Side-chain swaps in a minibinder against a UPF0033 protein

The surface this binder covers, on a UPF0033 domain-containing protein from Thermodesulfobacteriota, is mostly helical, with a short stretch of loop. Nothing here has been assayed: all structures and effects on binding are computed predictions.

Target sequence: MSDHSLQELLLDIRGQICPSSLLTALREINLRQNDLRARRCRIIVLSDHRDATVTIPEMVKNMGYAVRVTQESGAYRIEIGHEE

Starting binder, 94 residues: SKKMRKIRRLLRKAKRAIKKLAKRLGRRIKKYFNKVKKAVKKGKKRRALKYLNIIEDIGTDGAKEYGAAGDKRQSHRTTELLLTINELIAAVNQ

A model of the two together, with the target as the first chain:
Amino acid sequence: MSDHSLQELLLDIRGQICPSSLLTALREINLRQNDLRARRCRIIVLSDHRDATVTIPEMVKNMGYAVRVTQESGAYRIEIGHEE
Amino acid sequence: SKKMRKIRRLLRKAKRAIKKLAKRLGRRIKKYFNKVKKAVKKGKKRRALKYLNIIEDIGTDGAKEYGAAGDKRQSHRTTELLLTINELIAAVNQ
């Protein structure tokens, strides 16, 4: 049986600009911090701004989360989870 | 402790960031920031998180209002405070 209950939560902030986009991500991460720390969820942020691929990873690493950035057609995908 | 040293460093950083805010917003946030400092000193984790979340709500609304009004400087200053506040929330919740 695979991981049960691991949820991937999609946060689509394409079309949003700073500071709204960054603050949206911060608020969602704080709301779900217990689930993130318990490895019950991962947050996937979709952005169409390259600056987000520097700022958001830096932010979440400072908060103690692991992050992986990939580029899709028309979007940057920022995967946030708890890895220690 | 290492955790408490990090929290104290972040509290100093937040205090400096609050001083840079517009007067009305800064006074409103400072009221709750003083309560955070008191709660941290007393070891009251849930209380510290309560006040930090209130600061986040106030600051988020403020930063969005400054951004919509085209006040890039105050929007940036408020956002920088919020980054520190979120680091504090994570450190306290650790």

Each round alters the parent, meaning the best design so far. Residues belong to the binder unless marked as the target's.

Round 1 makes I89E and A90L in helix 4. The starting binder cannot be placed reliably on the target, so its contacts are unknown. Will these swaps let it engage more strongly?

Prediction: No, less strongly. Placement stays uncertain, leaving no contacts to explain why.

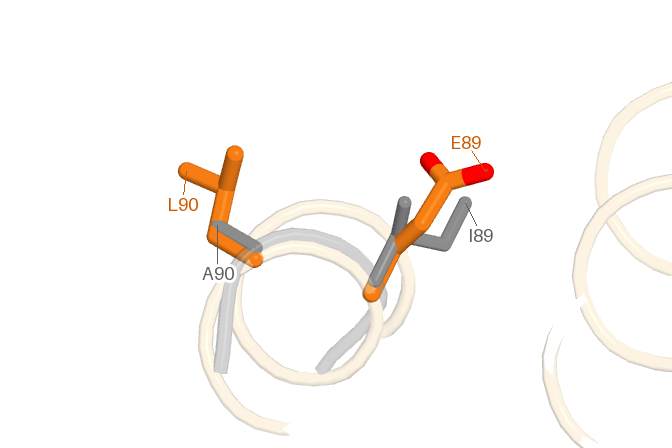
I89E and A90L, with no target residue near enough to draw; close-ups show old side chains gray, new ones orange and target residues blue. These views use one predicted model apiece and draw its polar contacts as dashes; a bond that most other predictions lack is treated as absent in the text.

Round 2 pairs K6Y in helix 1 with I89F, again with the old contacts unknown. Is the binder improved?

Prediction: It appears not; modelled binding worsens. Without a dependable binding mode, the cause remains open.

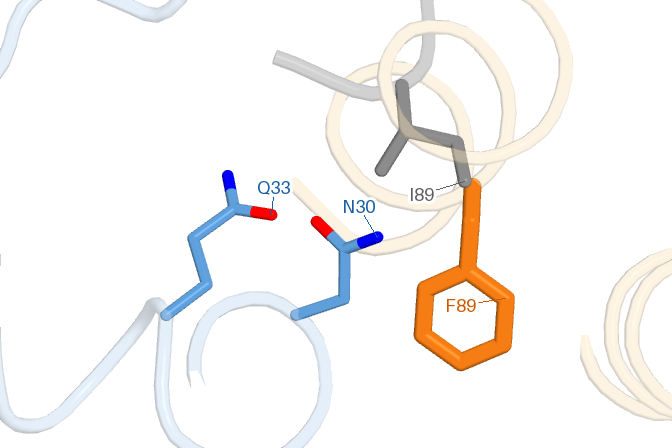
I89F with target N30 and Q33.

Round 3 makes L83K, replacing a helix 4 leucine whose partners are unknown. Is this favourable or unfavourable for binding?

Prediction: Highly favourable, and the swap is kept. The binder now sits in a defined position, with K83 against target L22 and M59. Lysine may suit the site because its carbon chain can cover nonpolar groups while its charged tip reaches water.

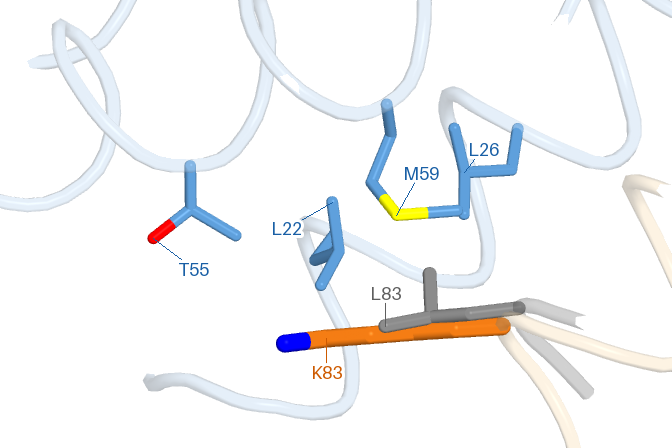
L83K with target L22, L26, T55 and M59.

Round 4 makes A63L in helix 3, where alanine has no consistent partner. Is affinity expected to increase?

Prediction: Yes, an increase is expected, and L63 joins the parent. It rests on target P19, probably because the longer side chain reaches a nonpolar ring that alanine cannot.

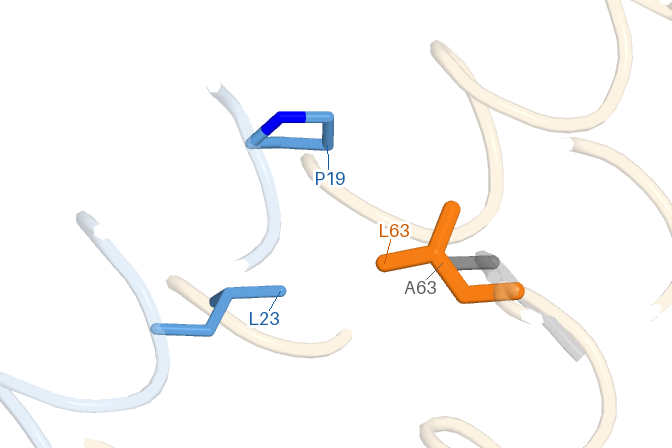
A63L with target P19 and L23.

Round 5 combines G62A and N86K. G62, in helix 3, makes no lasting contact; N86, in helix 4, lies against target L26 and hydrogen-bonds to target N30. What does the pair do to affinity?

Prediction: Reduces it sharply. The binder loses its defined placement, and either swap could be responsible.

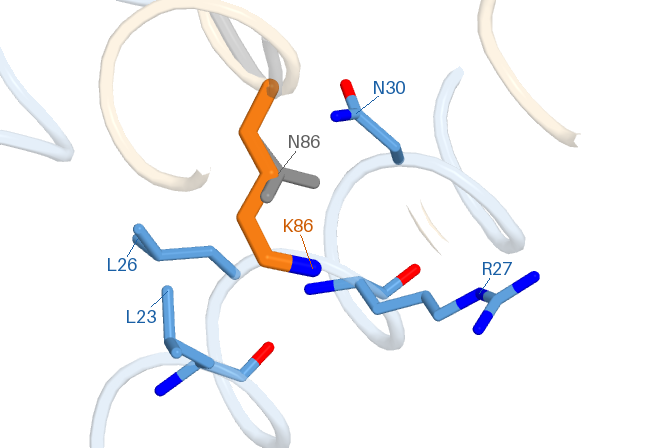
N86K overlaid on the parent's pose, with target L23, L26, R27 and N30.

Round 6 makes N53V and I89V. N53, in helix 3, grazes target R27, while I89 leans on target N30. Would these be worth keeping?

Prediction: No, computed binding declines steeply, and placement becomes uncertain. Valine's modest helix-forming tendency might contribute at either site.

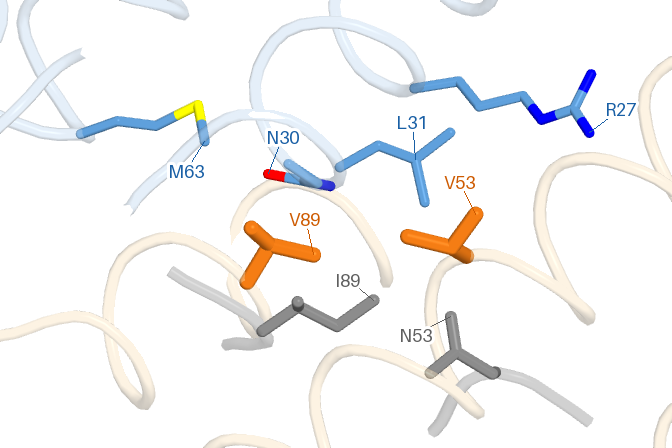
N53V and I89V with target R27, N30, L31 and M63.

Round 7 tries N53Q, lengthening the amide that skims target R27. Will the binder engage more strongly?

Prediction: No, about as strongly, so the parent stays. Glutamine finds no regular partner, suggesting that the glancing contact matters little.

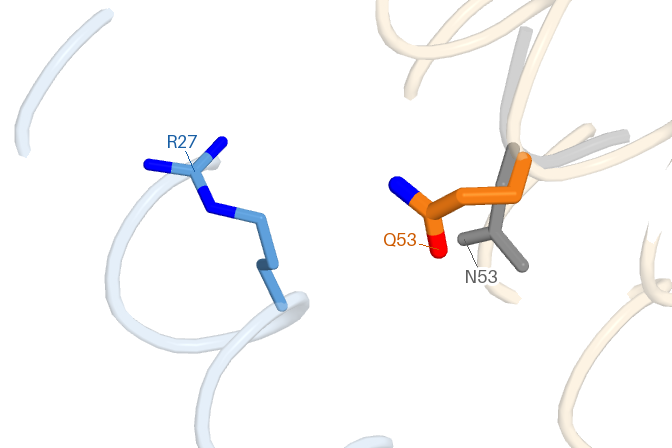
N53Q with target R27.

Round 8 makes K64D and G67M, at helix 3 positions lacking persistent target contacts. Do they improve the binder?

Prediction: It appears so, and both carry forward. M67 covers target I17 and P19, D64 brushes target S20, and A90 gains a backbone hydrogen bond to target Q33. The added nonpolar packing plausibly helps, though the two effects cannot be separated.

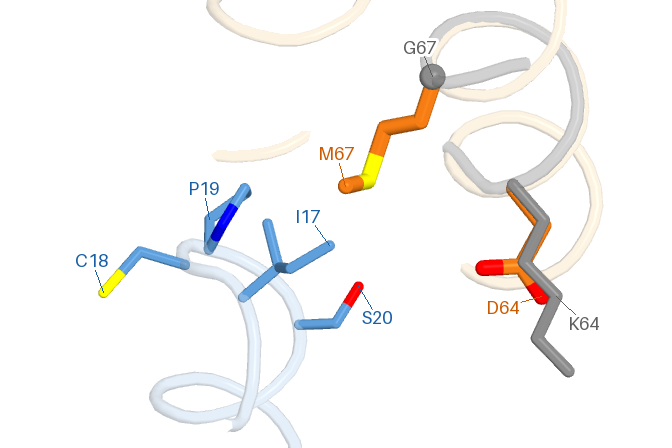
K64D and G67M with target I17, C18, P19 and S20.

Round 9 combines K6S and M67N. K6 hydrogen-bonds to the backbone of target N62, and M67 covers target I17 and P19. Favourable or unfavourable?

Prediction: Unfavourable. Those contacts vanish, and N67 only skims target S20. L63 also loses its packing with target P19, and E87 with target N62. Both shorter, polar replacements seem to fall short of the old partners.

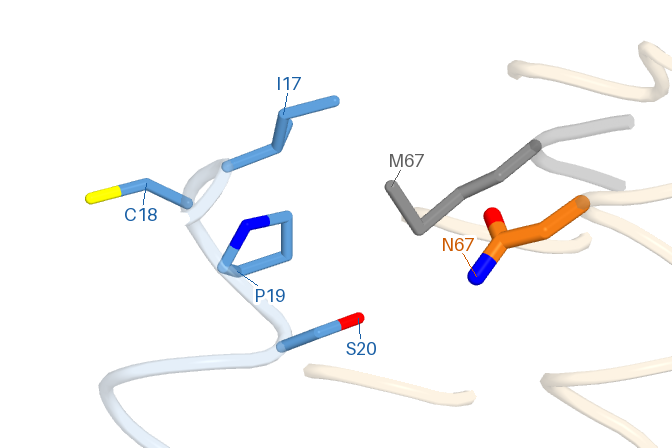
M67N with target I17, C18, P19 and S20.

Round 10 makes E56A and T79Y. E56, in helix 3, lies along target R27 and forms a salt bridge with it; T79, in helix 4, meets target P19. Should we expect higher affinity?

Prediction: No; a large decrease is expected. Y79 spans target P19, L22 and L23, but A56 hardly reaches target R27. The lost salt bridge may be costly, as may putting a hydroxyl among nonpolar groups.

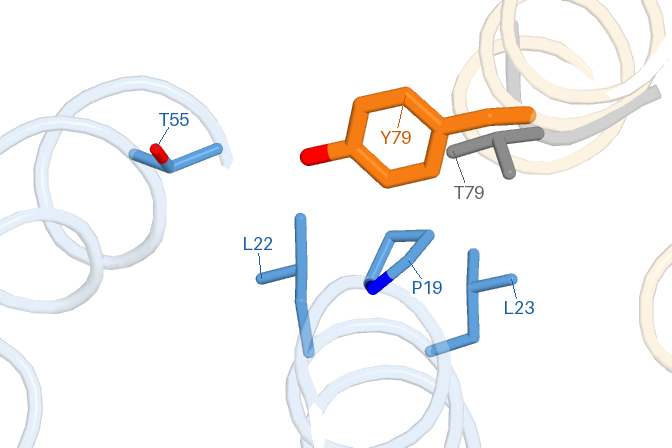
T79Y with target P19, L22, L23 and T55.

Round 11 pairs T79F with E87L in helix 4. T79 meets target P19; E87 lies against target M59 and N62, hydrogen-bonding to the latter. What happens to affinity?

Prediction: It rises, and both swaps are kept. F79 spans target P19, L22 and L23, while L87 contacts target M59, N62 and M63. D64 gains a hydrogen bond to target S20, though packing is lost between L63 and target P19, and between K83 and target L22. Broader hydrophobic coverage probably explains the joint gain.

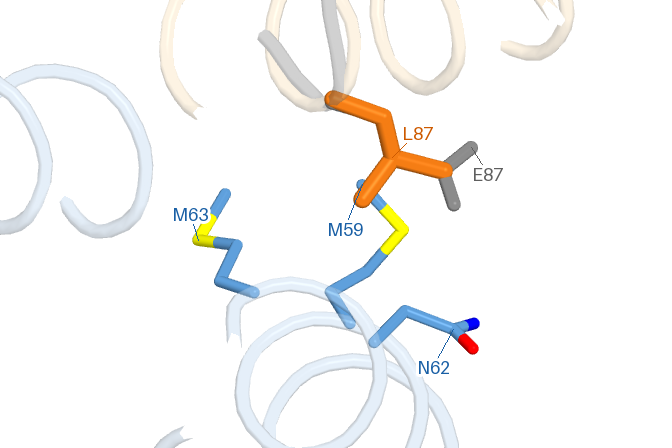
E87L with target M59, N62 and M63.

Round 12 makes F79T and N86F. F79 covers target P19, L22 and L23; N86 engages target L26 and N30. Is the pair worth adopting?

Prediction: No, modelled binding declines. T79 retains only target P19, while F86 meets target L23, L26 and R27. Among other shifts, T60 gains a hydrogen bond to target R27 and D57 loses its salt bridge there. A ring at 86 apparently cannot stand in for one at 79.

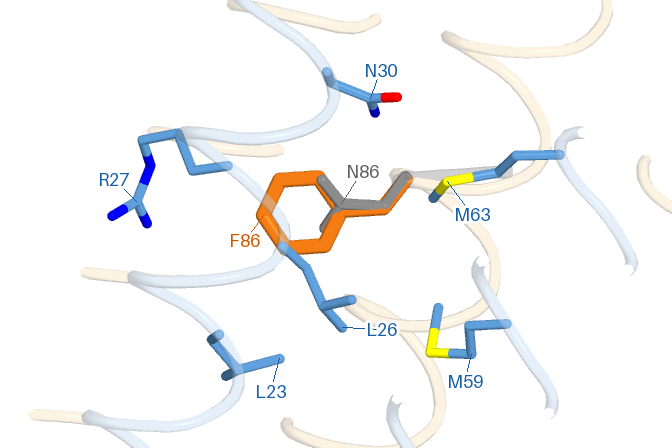
N86F with target L23, L26, R27 and N30.

Round 13 makes K83L, replacing the lysine resting on target M59. Will leucine engage the target more strongly?

Prediction: No, far less strongly, in agreement with round 3. Leucine itself touches more, reaching target L22, L23 and M59, yet D64, M67 and L87 lose contacts with target S20, I17 and M63 respectively. It may shift the binder at the expense of the wider interface.

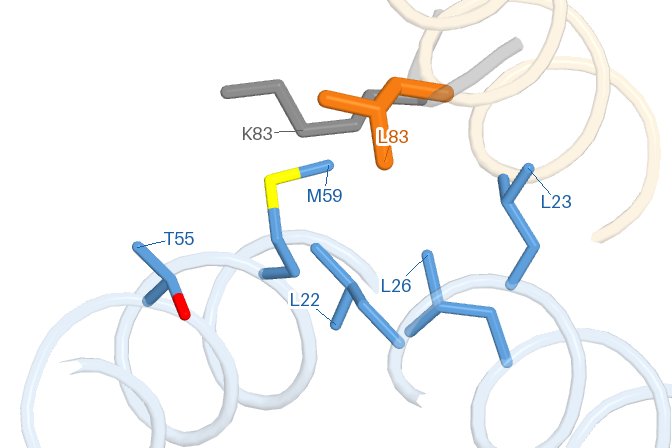
K83L with target L22, L23, L26, T55 and M59.

Round 14 combines D57A and F79I. D57, in helix 3, forms a salt bridge with target R27; F79 covers target P19, L22 and L23. Is this an improvement?

Prediction: It appears not; computed binding worsens greatly. The bridge disappears and I79 misses target L22, although K83 picks that residue up. Lost charge pairing, poorer packing or both could be responsible.

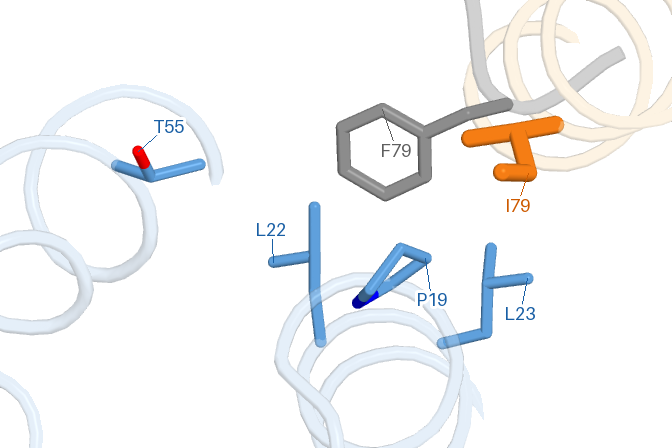
F79I with target P19, L22, L23 and T55.

Round 15 makes E56R and L63A. E56 pairs with target R27, while L63 now lightly touches target P19, S20 and L23. Are these swaps favourable or unfavourable?

Prediction: Strongly unfavourable. R56 puts positive charge beside target R27, and A63 merely grazes target P19. Repulsion is a likely cause, though trimming the leucine may add to it.

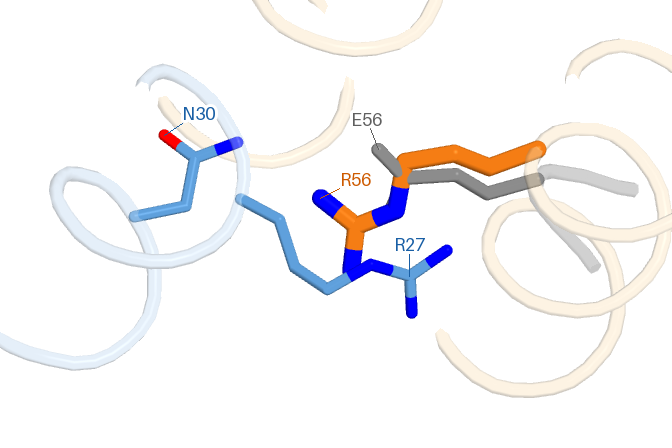
E56R with target R27 and N30.

Round 16 makes F79W and L82Y in helix 4. Both old residues contact target L23, and F79 also meets target P19 and L22. Is an increase in affinity expected?

Prediction: No; a large decrease is expected. No trustworthy placement remains, perhaps because the larger side chains crowd their shared patch.

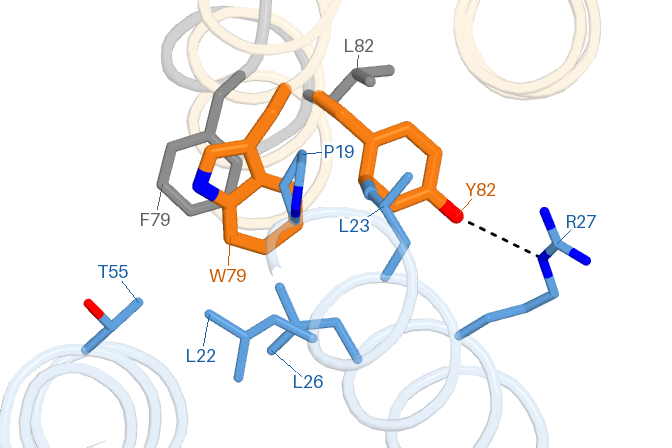
F79W and L82Y with target P19, L22, L23, L26, R27 and T55.

Round 17 tries N53Q on the current parent, where N53 still brushes target R27. What does it do to affinity?

Prediction: Leaves it essentially alone. Again glutamine has no stable partner, and the parent stands.

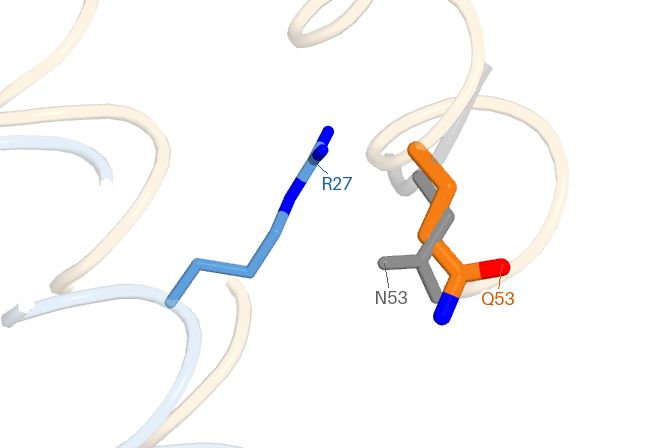
N53Q beside target R27.

Round 18 makes N86S. Asparagine touches target L26 and has both side-chain and backbone hydrogen bonds with target N30. Would serine be worth keeping?

Prediction: Not especially; modelled binding barely changes. S86 keeps only the backbone bond, and F79 loses target L22, so those lost contacts look dispensable here.

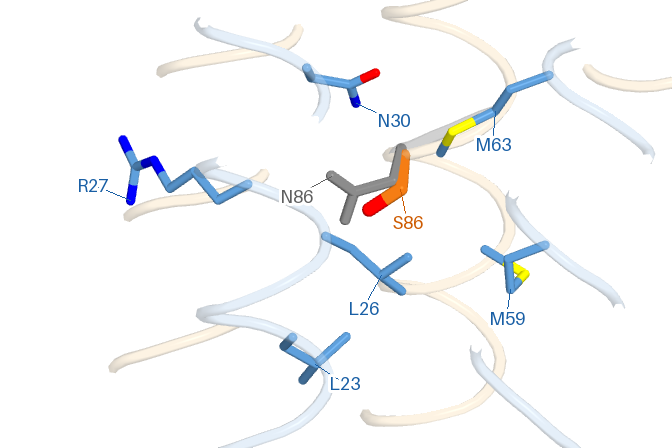
N86S with target L23, L26, R27 and N30.

The best design overall is the parent from round 11, predicted to bind far better than the start. It carries A63L, K64D, G67M, T79F, L83K and E87L.

Final sequence: SKKMRKIRRLLRKAKRAIKKLAKRLGRRIKKYFNKVKKAVKKGKKRRALKYLNIIEDIGTDGLDEYMAAGDKRQSHRTFELLKTINLLIAAVNQ

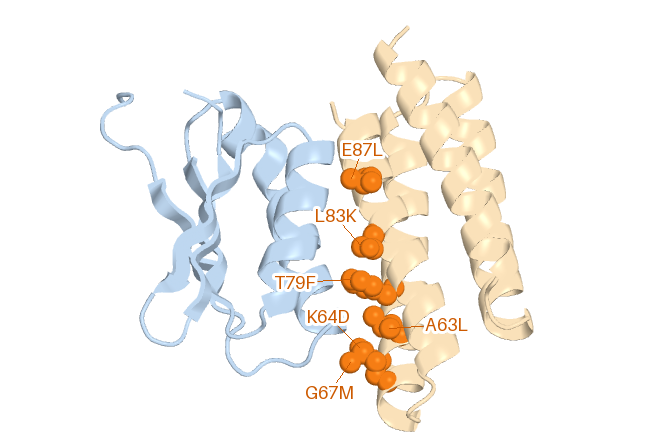
The final complex, with the target pale blue, the binder pale orange and side chains differing from the start as orange spheres.

What, then, does this target want? The predictions favour nonpolar side chains over its hydrophobic surface: M67 on target I17 and P19, F79 on target P19, L22 and L23, L82 on target L23, and L87 on target M59 and M63. Support for these comes from paired swaps. Single swaps give firmer evidence for leucine over alanine at 63 and, most strongly, lysine over leucine at 83.

Around that surface, the predictions favour polar partners: acidic E56 and D57 for target R27, D64 for target S20, and K6 for the backbone of target N62. Position 86 hydrogen-bonds to target N30 and accepts asparagine or serine, while 53 tolerates glutamine.

The predictions disfavour variants that remove or reverse the acids facing target R27, shrink 6 and 67 together, enlarge 79 and 82 together, put lysine or phenylalanine at 86, or replace I89, though each of these lessons rests on combined swaps.